# Reshaping a nanobody against a bacterial ASCH domain protein

The surface this nanobody covers on its target, a bacterial ASCH domain-containing protein, mixes aromatic side chains with plenty of lysine and arginine. It spans a loop near the N-terminus, the strand that follows, and neighboring loops and helices. Every structure and outcome here is computed, with each change judged from a predicted complex and nothing measured.

Target: MRDVYPKRKGDGSLFIPLRTEFFDQFRAGTKREEFRPYGPRWNERTCKPGRKVTLSRGYSRDRLKGKVAGFRVDENPIALPGWLECYGEGGKAACIEIEL

Starting nanobody: QVQLVESGGGLAKPGGSLRLSCVATGTIFNIVAKGWYRQAPGKDRELVAEITSDGMTNYADSVKGRFTISRDDAKNAVYLQMSDLKSEDTAVYYCNIKEALDEDDYDYWEDYWGQGTRVTVSS

Folding the sequences together gives this model.
């Protein structure tokens, strides 16, 4: 069955779907940095400081608004919270500092 | 057109296990997430589990530690391993795949839904 609701176009912000735990930590102010696989979606061009950010509980309608405060690459991200569970060993992390 | 075909539902006893499978027919070019939702009688459809194209998983609190989502990207498939089933897991389970409609706007996607597979957990 096709979706009967109108499609919703985003606002052009950096869209970051989060695990519920990390979403709640951002909401509570205890998390300020998100980690993603460095690559075409998550890099210096897409995560420029000042860009508006939409944080989402997964792909739901529960959202927080903010902006990119900083960006760095972690060449050995295995120690980052949640990294190994989500992405395994190897690769680089885009480390996105977010200010709500 | 794209169709999602679910299988693996049925009747289970409390404490039992089921494995749901979902395979897409047709081509979905830019998948951003795959997931399972469920709807019990008289309730709204709710997220059970999702996995993003980046590999991030997200679960409803009520199923954490009991259900595991996985995927096979070559087949456009998504699976839900259900363990330690409880009566409150009784619902119709729907497969969902999200396709990005714009490379620069990942908050803009199309949802594809299966027809649903029924899971009944009773003594």
């Amino acid at each position: 069955m096709r979706d009967v609701y109108p499609k919703r176009k985003g606002d052009g912000s950096l869209f970051i779907p989060l695990r519920t735990e990390f979403f709640d930590q951002f909401r509570a102010g205890t998390k300020r940095e998100e980690f993603r696989p460095y690559g075409p979606r998550w890099n210096e061009r897409t995560c420029k400081p000042g860009r508006k950010v939409t944080l989402s509980r997964g792909y739901s309608r529960d959202r927080l608004k903010g902006k990119v405060a900083g960006f760095r690459v972690d060449e050995n991200p295995i120690a980052l919270p949640g990294w190994l569970e989500c992405y395994g060993e190897g690769g680089k992390a885009a480390c996105i500092e977010i200010e709500l | 057109q794209v169709q999602l075909v679910e299988s693996g539902g049925g009747l289970a006893k409390p404490g039992g296990s089921l494995r749901l499978s979902c395979v897409a027919t047709g081509t979905i070019f830019n998948i951003v997430a795959k997931g399972w939702y469920r709807q019990a009688p008289g309730k709204d459809r709710e997220l059970v589990a999702e996995i993003t194209s980046d590999g991030m998983t997200n679960y409803a609190d009520s199923v954490k530690g009991r259900f595991t989502i996985s995927r096979d990207d070559a087949k456009n498939a998504v699976y839900l391993q259900m363990s330690d089933l409880k009566s409150e897991d009784t619902a119709v389970y729907y497969c969902n795949i999200k396709e990005a409609l714009d490379e620069d706007d990942y908050d803009y996607w199309e949802d594809y839904w299966g027809q649903g597979t029924r899971v009944t957990v009773s003594s």

Numbering runs sequentially along each chain and follows no antibody scheme. In the starting model, the binder's V32, A33, E50, T52, K98 and W109 gather around target Y59. The binder's CDR2 loop also reaches target W42 and the stretch from P17 to T20, while CDR3 lies across target F15 and K7 to G10. Each round makes one or more swaps in the working design, the best binder so far, and is compared with it.

Round 1. Predicted binding under G55V/Y106W is impaired. Binder G55, in CDR2, grazes target C86, and Y106, in CDR3, rests against target F15 and R41. With both enlarged, the model finds no convincing placement for the nanobody, so there are no new contacts to read. Valine may crowd a spot suited to glycine, but neither swap is isolated. The starting sequence stays.

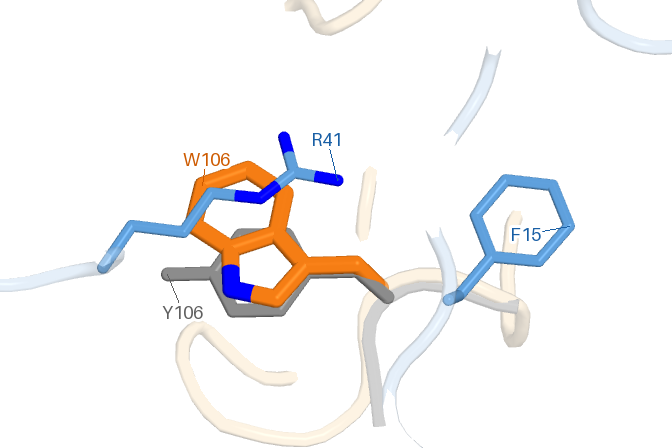
Y106W beside target F15 and R41, with the old side chain in gray, the new one in orange and target residues in blue. In every panel, a dashed line is a polar contact in that particular model; only those that persist from model to model count as bonds in the text.

Round 2. It would seem that D54E leaves predicted affinity higher. This CDR2 residue hydrogen-bonds to target W42 both before and after, so the contacts alone don't explain the gain. Glutamate carries the same charge one carbon farther out, which may let it reach W42 more comfortably and approach the nearby target arginines. D54E joins the working design.

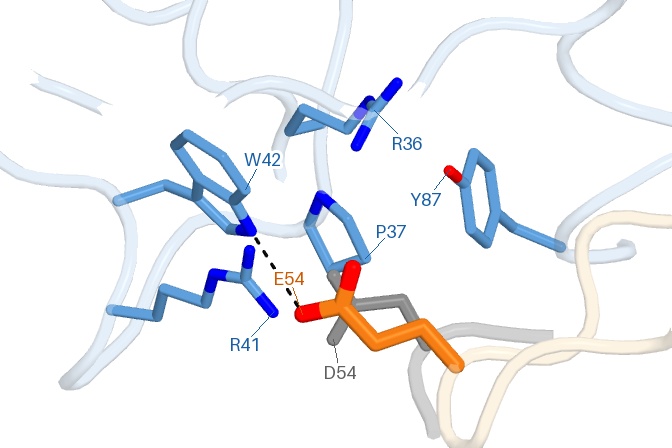
D54E with target R36, P37, R41, W42 and Y87.

Round 3. Checked in silico, E54D/W109F looks like a downgrade. Position 54 keeps its bond to target W42. In CDR3, W109 spans target F15, Y59 and R61, whereas the smaller phenylalanine reaches only Y59. Binder N58 also stops packing against target R19. The lost coverage could matter, but undoing the previous round's gain might account for the decline by itself. Neither swap is kept.

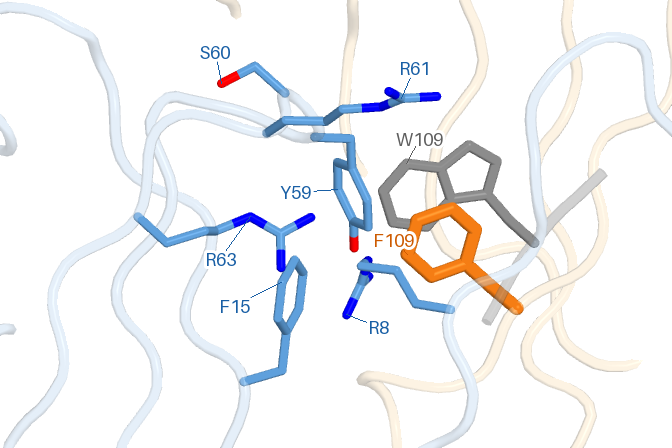
W109F with target F15, Y59, R61 and their neighbors.

Round 4. After T52D/E110Y, the binder is predicted to hold on more tightly than the working design does. In CDR2, T52 simply leans on target Y59, and aspartate adds a hydrogen bond to that packing. In CDR3, E110 has a salt bridge to target R2 and touches V4; tyrosine gives up the bridge and lies along V4, Y5 and P6. Binder W109 loses touch with target R61. The new bond and the broader packing are both plausible contributors, and both swaps carry forward alongside D54E.

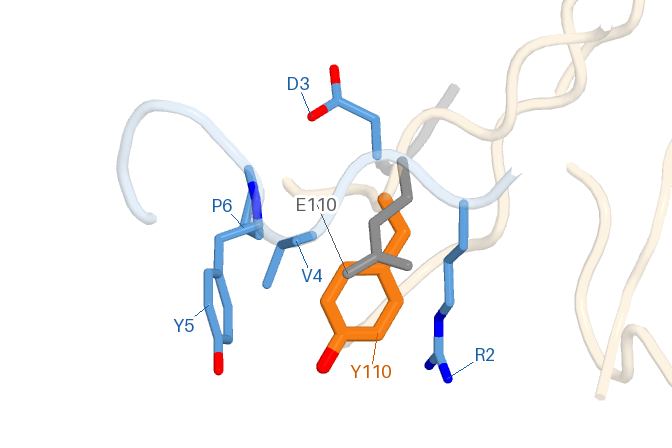
E110Y along target R2 to P6.

Round 5. Modelled binding under Y106D is preserved. The tyrosine packs against target R41, while aspartate finds no lasting partner. Binder D102 picks up a salt bridge with target K7, and L101, Y108 and Y110 each shed some packing. Either these changes offset one another or the ring at 106 contributes little. The working design stands.

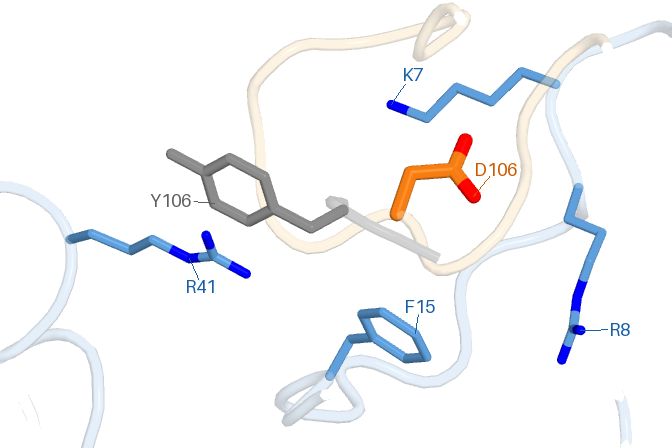
Y106D with target K7, R8, F15 and R41.

Round 6. E50D/G55L appears to leave predicted affinity much lower. Binder E50, in CDR2, packs against target Y59 and hydrogen-bonds to its backbone; the shorter aspartate hardly reaches it. Leucine at 55 makes no stable contact, losing even glycine's light touch on target C86. Farther away, binder L101 leaves target P6, and D107 loses its salt bridge to target R63. The missing backbone bond is a likely cost, although this is also another setback involving a larger residue at 55. Both swaps are dropped.

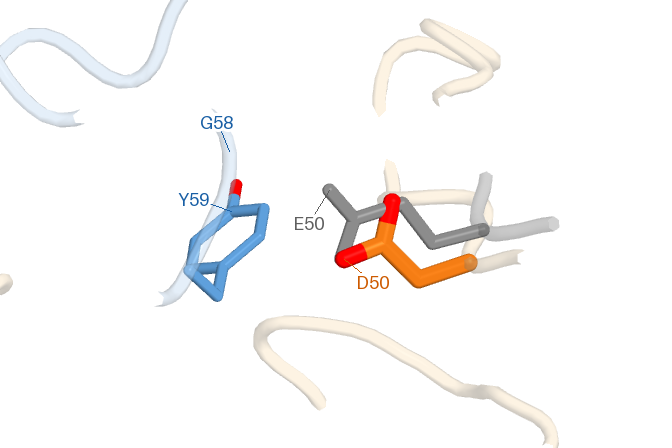
E50D beside target G58 and Y59.

Round 7. In silico, E50K looks like a major downgrade. Glutamate's grip on target Y59 gives way to a complex the model cannot place with confidence. Lysine cannot accept a hydrogen bond from the backbone, and it brings positive charge to an already basic surface. Either could explain the result, and because this swap comes alone, it ties the loss to position 50. E50 stays.

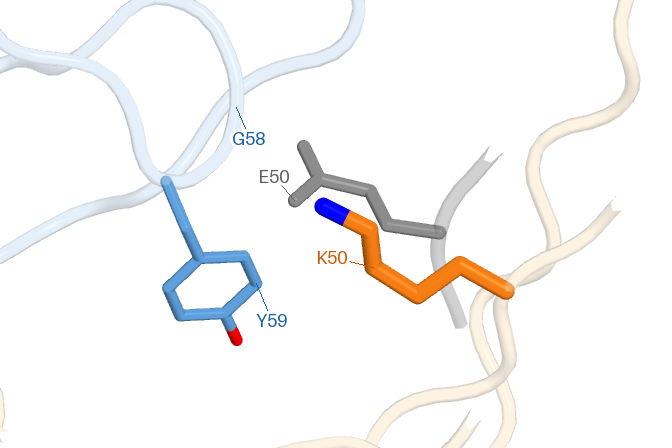
E50K beside target G58 and Y59.

Round 8. After D52R/Y112S, the binder is expected to hold on far more loosely than the working design. Binder D52 hydrogen-bonds to target Y59 and packs against it, while Y112, in CDR3, only brushes target R2. The variant has no reliable modelled arrangement. A long, positive arginine near target R36 and R41 is the likelier culprit, though the serine is not tested separately. Neither is kept.

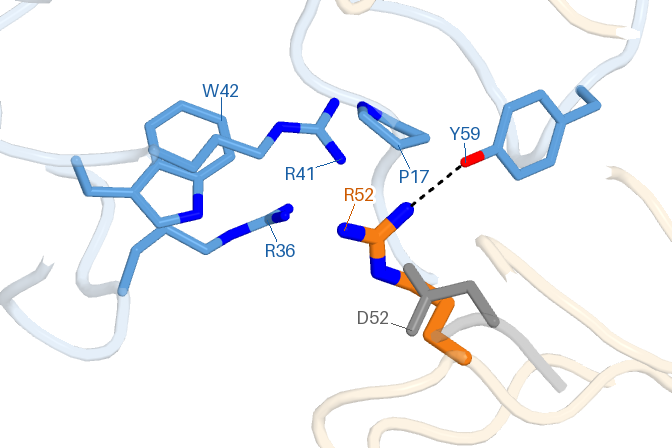
D52R with target P17, R36, R41, W42 and Y59.

Round 9. Predicted binding under Y108I is essentially unchanged. This CDR3 tyrosine lies against target P6, R8 and K9, whereas isoleucine just skims R8. Binder Y110 gains packing with target R2. Giving up so much contact at no clear cost suggests that the ring at 108 is dispensable, or that its neighbor compensates. The working design keeps Y108.

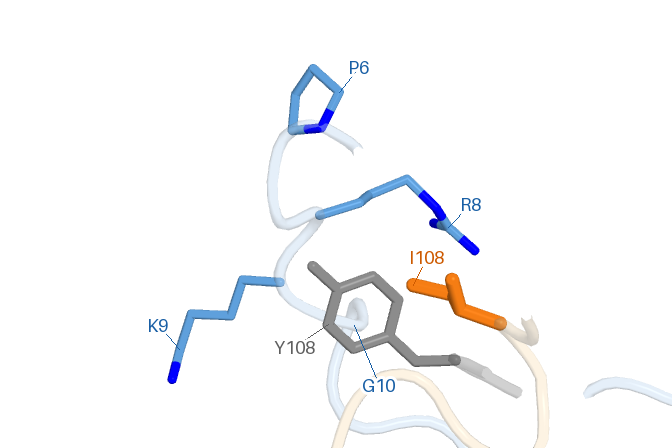
Y108I with target P6, R8, K9 and G10.

Round 10. It would seem that E54L/D105Q leaves computed affinity far lower. In the working design, E54 forms a salt bridge with target R36 as well as its hydrogen bond to W42. Leucine can make neither and only grazes target P37, W42 and Y87. In CDR3, glutamine at 105 retains aspartate's bond to the backbone of target G10. Binder L101 gains contact with target K7, and Y110 loses P6. The contacts point mainly to position 54, though both swaps remove negative charge. Both are discarded.

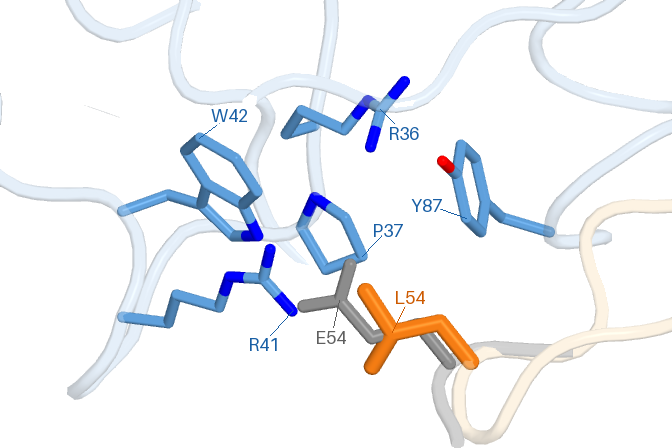
E54L with target R36, P37, R41, W42 and Y87.

Round 11. Checked in silico, N58Q/D107F comes out as a downgrade. Glutamine at 58, in CDR2, keeps asparagine's packing on target R19 and its bonds to T20. At 107, in CDR3, phenylalanine trades the salt bridge to target R63 for a backbone hydrogen bond and spreads from target F15 onto G10, D11, S13 and T54. Binder T57 and Y108 also gain hydrogen bonds. However, binder E50 loses its bond to the target Y59 backbone, W109 leaves target F15, and L101 leaves target P6. The new contacts may come at the expense of more valuable ones, and the pair is set aside.

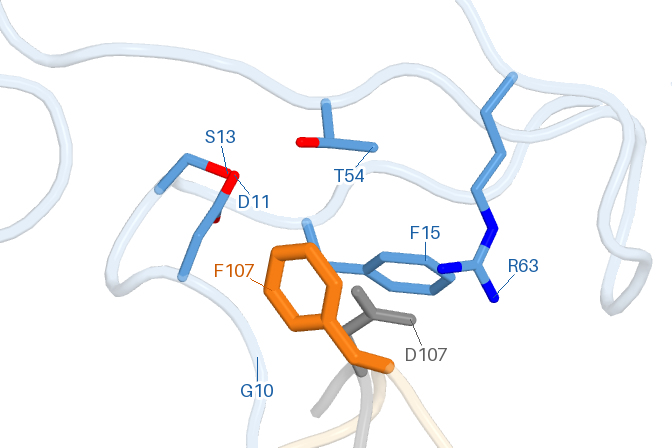
D107F with target G10, D11, S13, F15, T54 and R63.

Round 12. After Y106W/Y108D, the binder is predicted to hold on about as tightly as the working design. Tryptophan at 106 only skims target F15 and R41, while aspartate at 108 exchanges packing on target P6, R8 and K9 for a salt bridge to R61. Nearby contacts reshuffle, with binder D107 losing its bridge to target R63 and W109 leaving F15. Tryptophan's acceptability here casts suspicion on G55V in round 1, although the surrounding sequence differs. Neither swap is adopted.

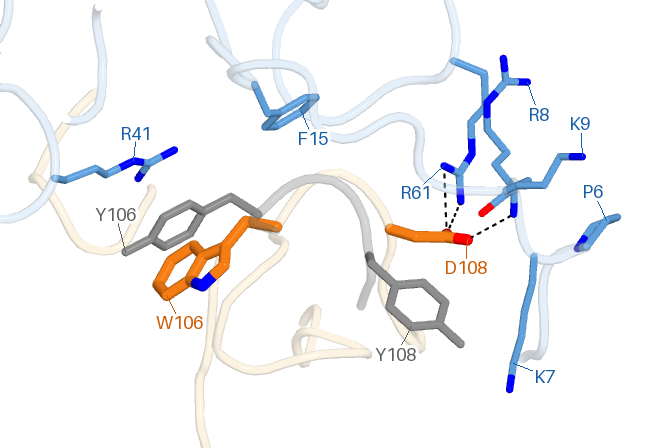
Y106W/Y108D with target P6 to K9, F15, R41 and R61.

Round 13. Modelled binding under Y106F is preserved. Phenylalanine rests against target R41 just as tyrosine does, so the hydroxyl seems to add little. The working design keeps Y106.

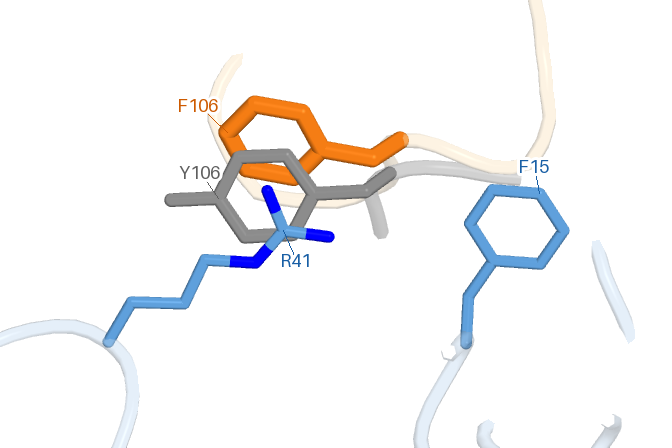
Y106F beside target F15 and R41.

Round 14. L101K/D107P seems to leave predicted affinity where it was. In CDR3, L101 packs against target P6, while lysine finds no regular partner. Proline at 107 keeps contact with target F15 and replaces the R63 salt bridge with packing. Binder D105 loses its bond to the target G10 backbone. Neither the leucine contact nor the salt bridge appears essential, and the working design is unchanged.

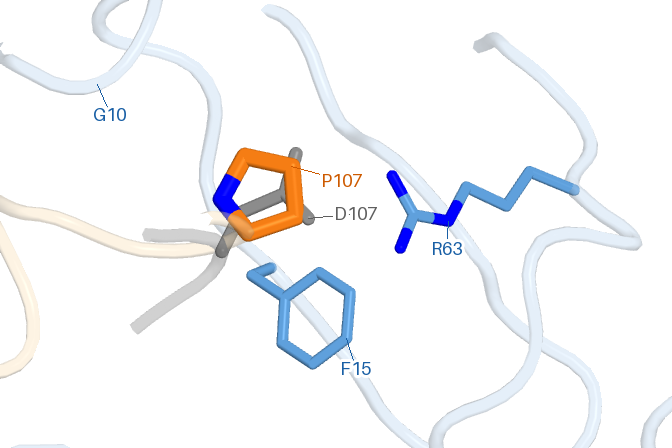
D107P with target G10, F15 and R63.

Round 15. In silico, Y106P/D107G looks like a wash. Proline at 106 packs against target F15 where tyrosine met R41. Glycine at 107 gives up aspartate's F15 packing and salt bridge but makes a backbone hydrogen bond to target R63. Binder L101, Y108 and Y110 lose some packing, though Y108 gains target G10. This part of CDR3 seems able to settle in several comparable ways. The swaps are not carried forward.

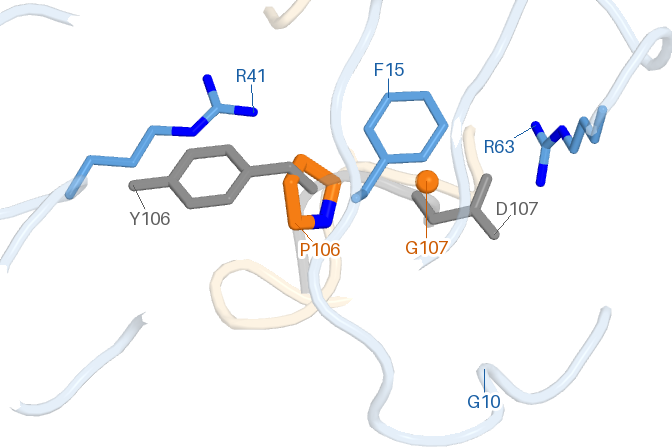
Y106P/D107G with target G10, F15, R41 and R63.

Round 16. After D52N/D107Q, the binder is predicted to hold on more tightly than the working design does. Asparagine at 52 keeps the hydrogen bond and packing with target Y59, so that interaction needs no charge. Glutamine at 107 stays against target F15, replaces the R63 salt bridge with a backbone hydrogen bond, and adds a bond to target D11, which aspartate would tend to repel. The nanobody shifts on the target: binder E103 gains a salt bridge to target K7, while L101, Y108 and Y110 lose some packing. The gain could come from either swap or the shift they produce together. Both are kept.

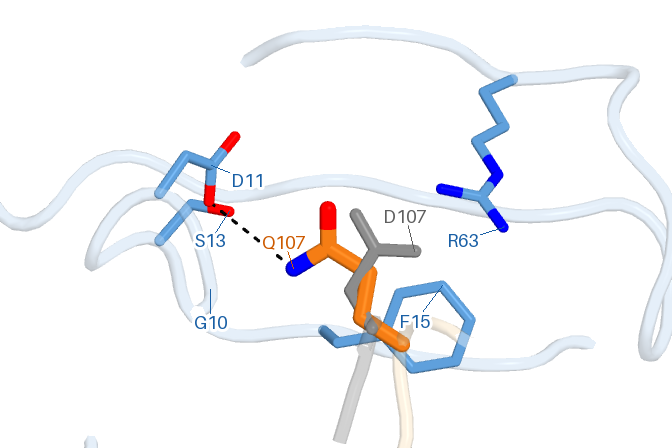
D107Q with target G10, D11, S13, F15 and R63.

The best design overall carries T52N/D54E/D107Q/E110Y relative to the start. Its predicted binding is far better than the original's, and its interface is modelled with confidence.

Final nanobody: QVQLVESGGGLAKPGGSLRLSCVATGTIFNIVAKGWYRQAPGKDRELVAEINSEGMTNYADSVKGRFTISRDDAKNAVYLQMSDLKSEDTAVYYCNIKEALDEDDYQYWYDYWGQGTRVTVSS

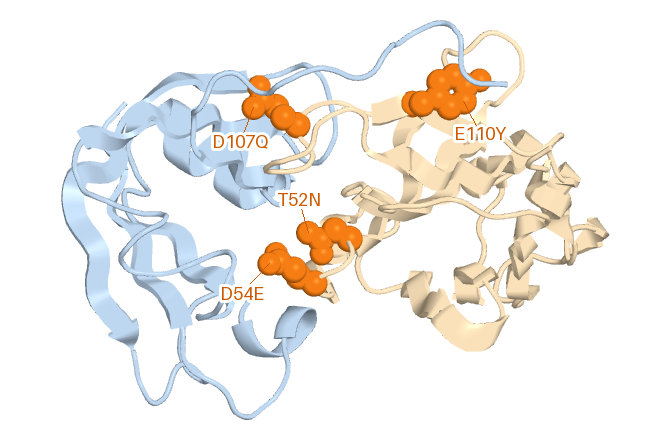
The final complex, with the target in pale blue, the binder in pale orange and side chains that differ from the start as orange spheres.

What this target wants from a binder, as far as the predictions go, begins with a close fit around its Y59. They favor glutamate at binder position 50 to reach that residue's backbone, and a compact hydrogen-bonding side chain such as asparagine at 52. Binder V32, A33 and K98 complete the surround, and W109 links target Y59 to F15. At 54 they favor glutamate, which bonds to target W42 and pairs with a nearby arginine, R41 in the final model. Binder M56 and N58 cover target P17 to T20, though neither is tested alone.

In CDR3, the favored design has glutamine at 107 between target D11, F15 and R63, and tyrosine at 110 against target Y5, each introduced with a partner swap. Binder E99 and E103 meet target R2 and K7. Positions 106 and 108 accept quite different side chains with little predicted change.

The clearest thing to avoid is lysine at binder position 50. On the evidence of paired swaps, the predictions also argue against a shorter acid at 50, arginine at 52, leucine at 54, anything bulky at 55, and added packing that disturbs the hold on target Y59 and F15.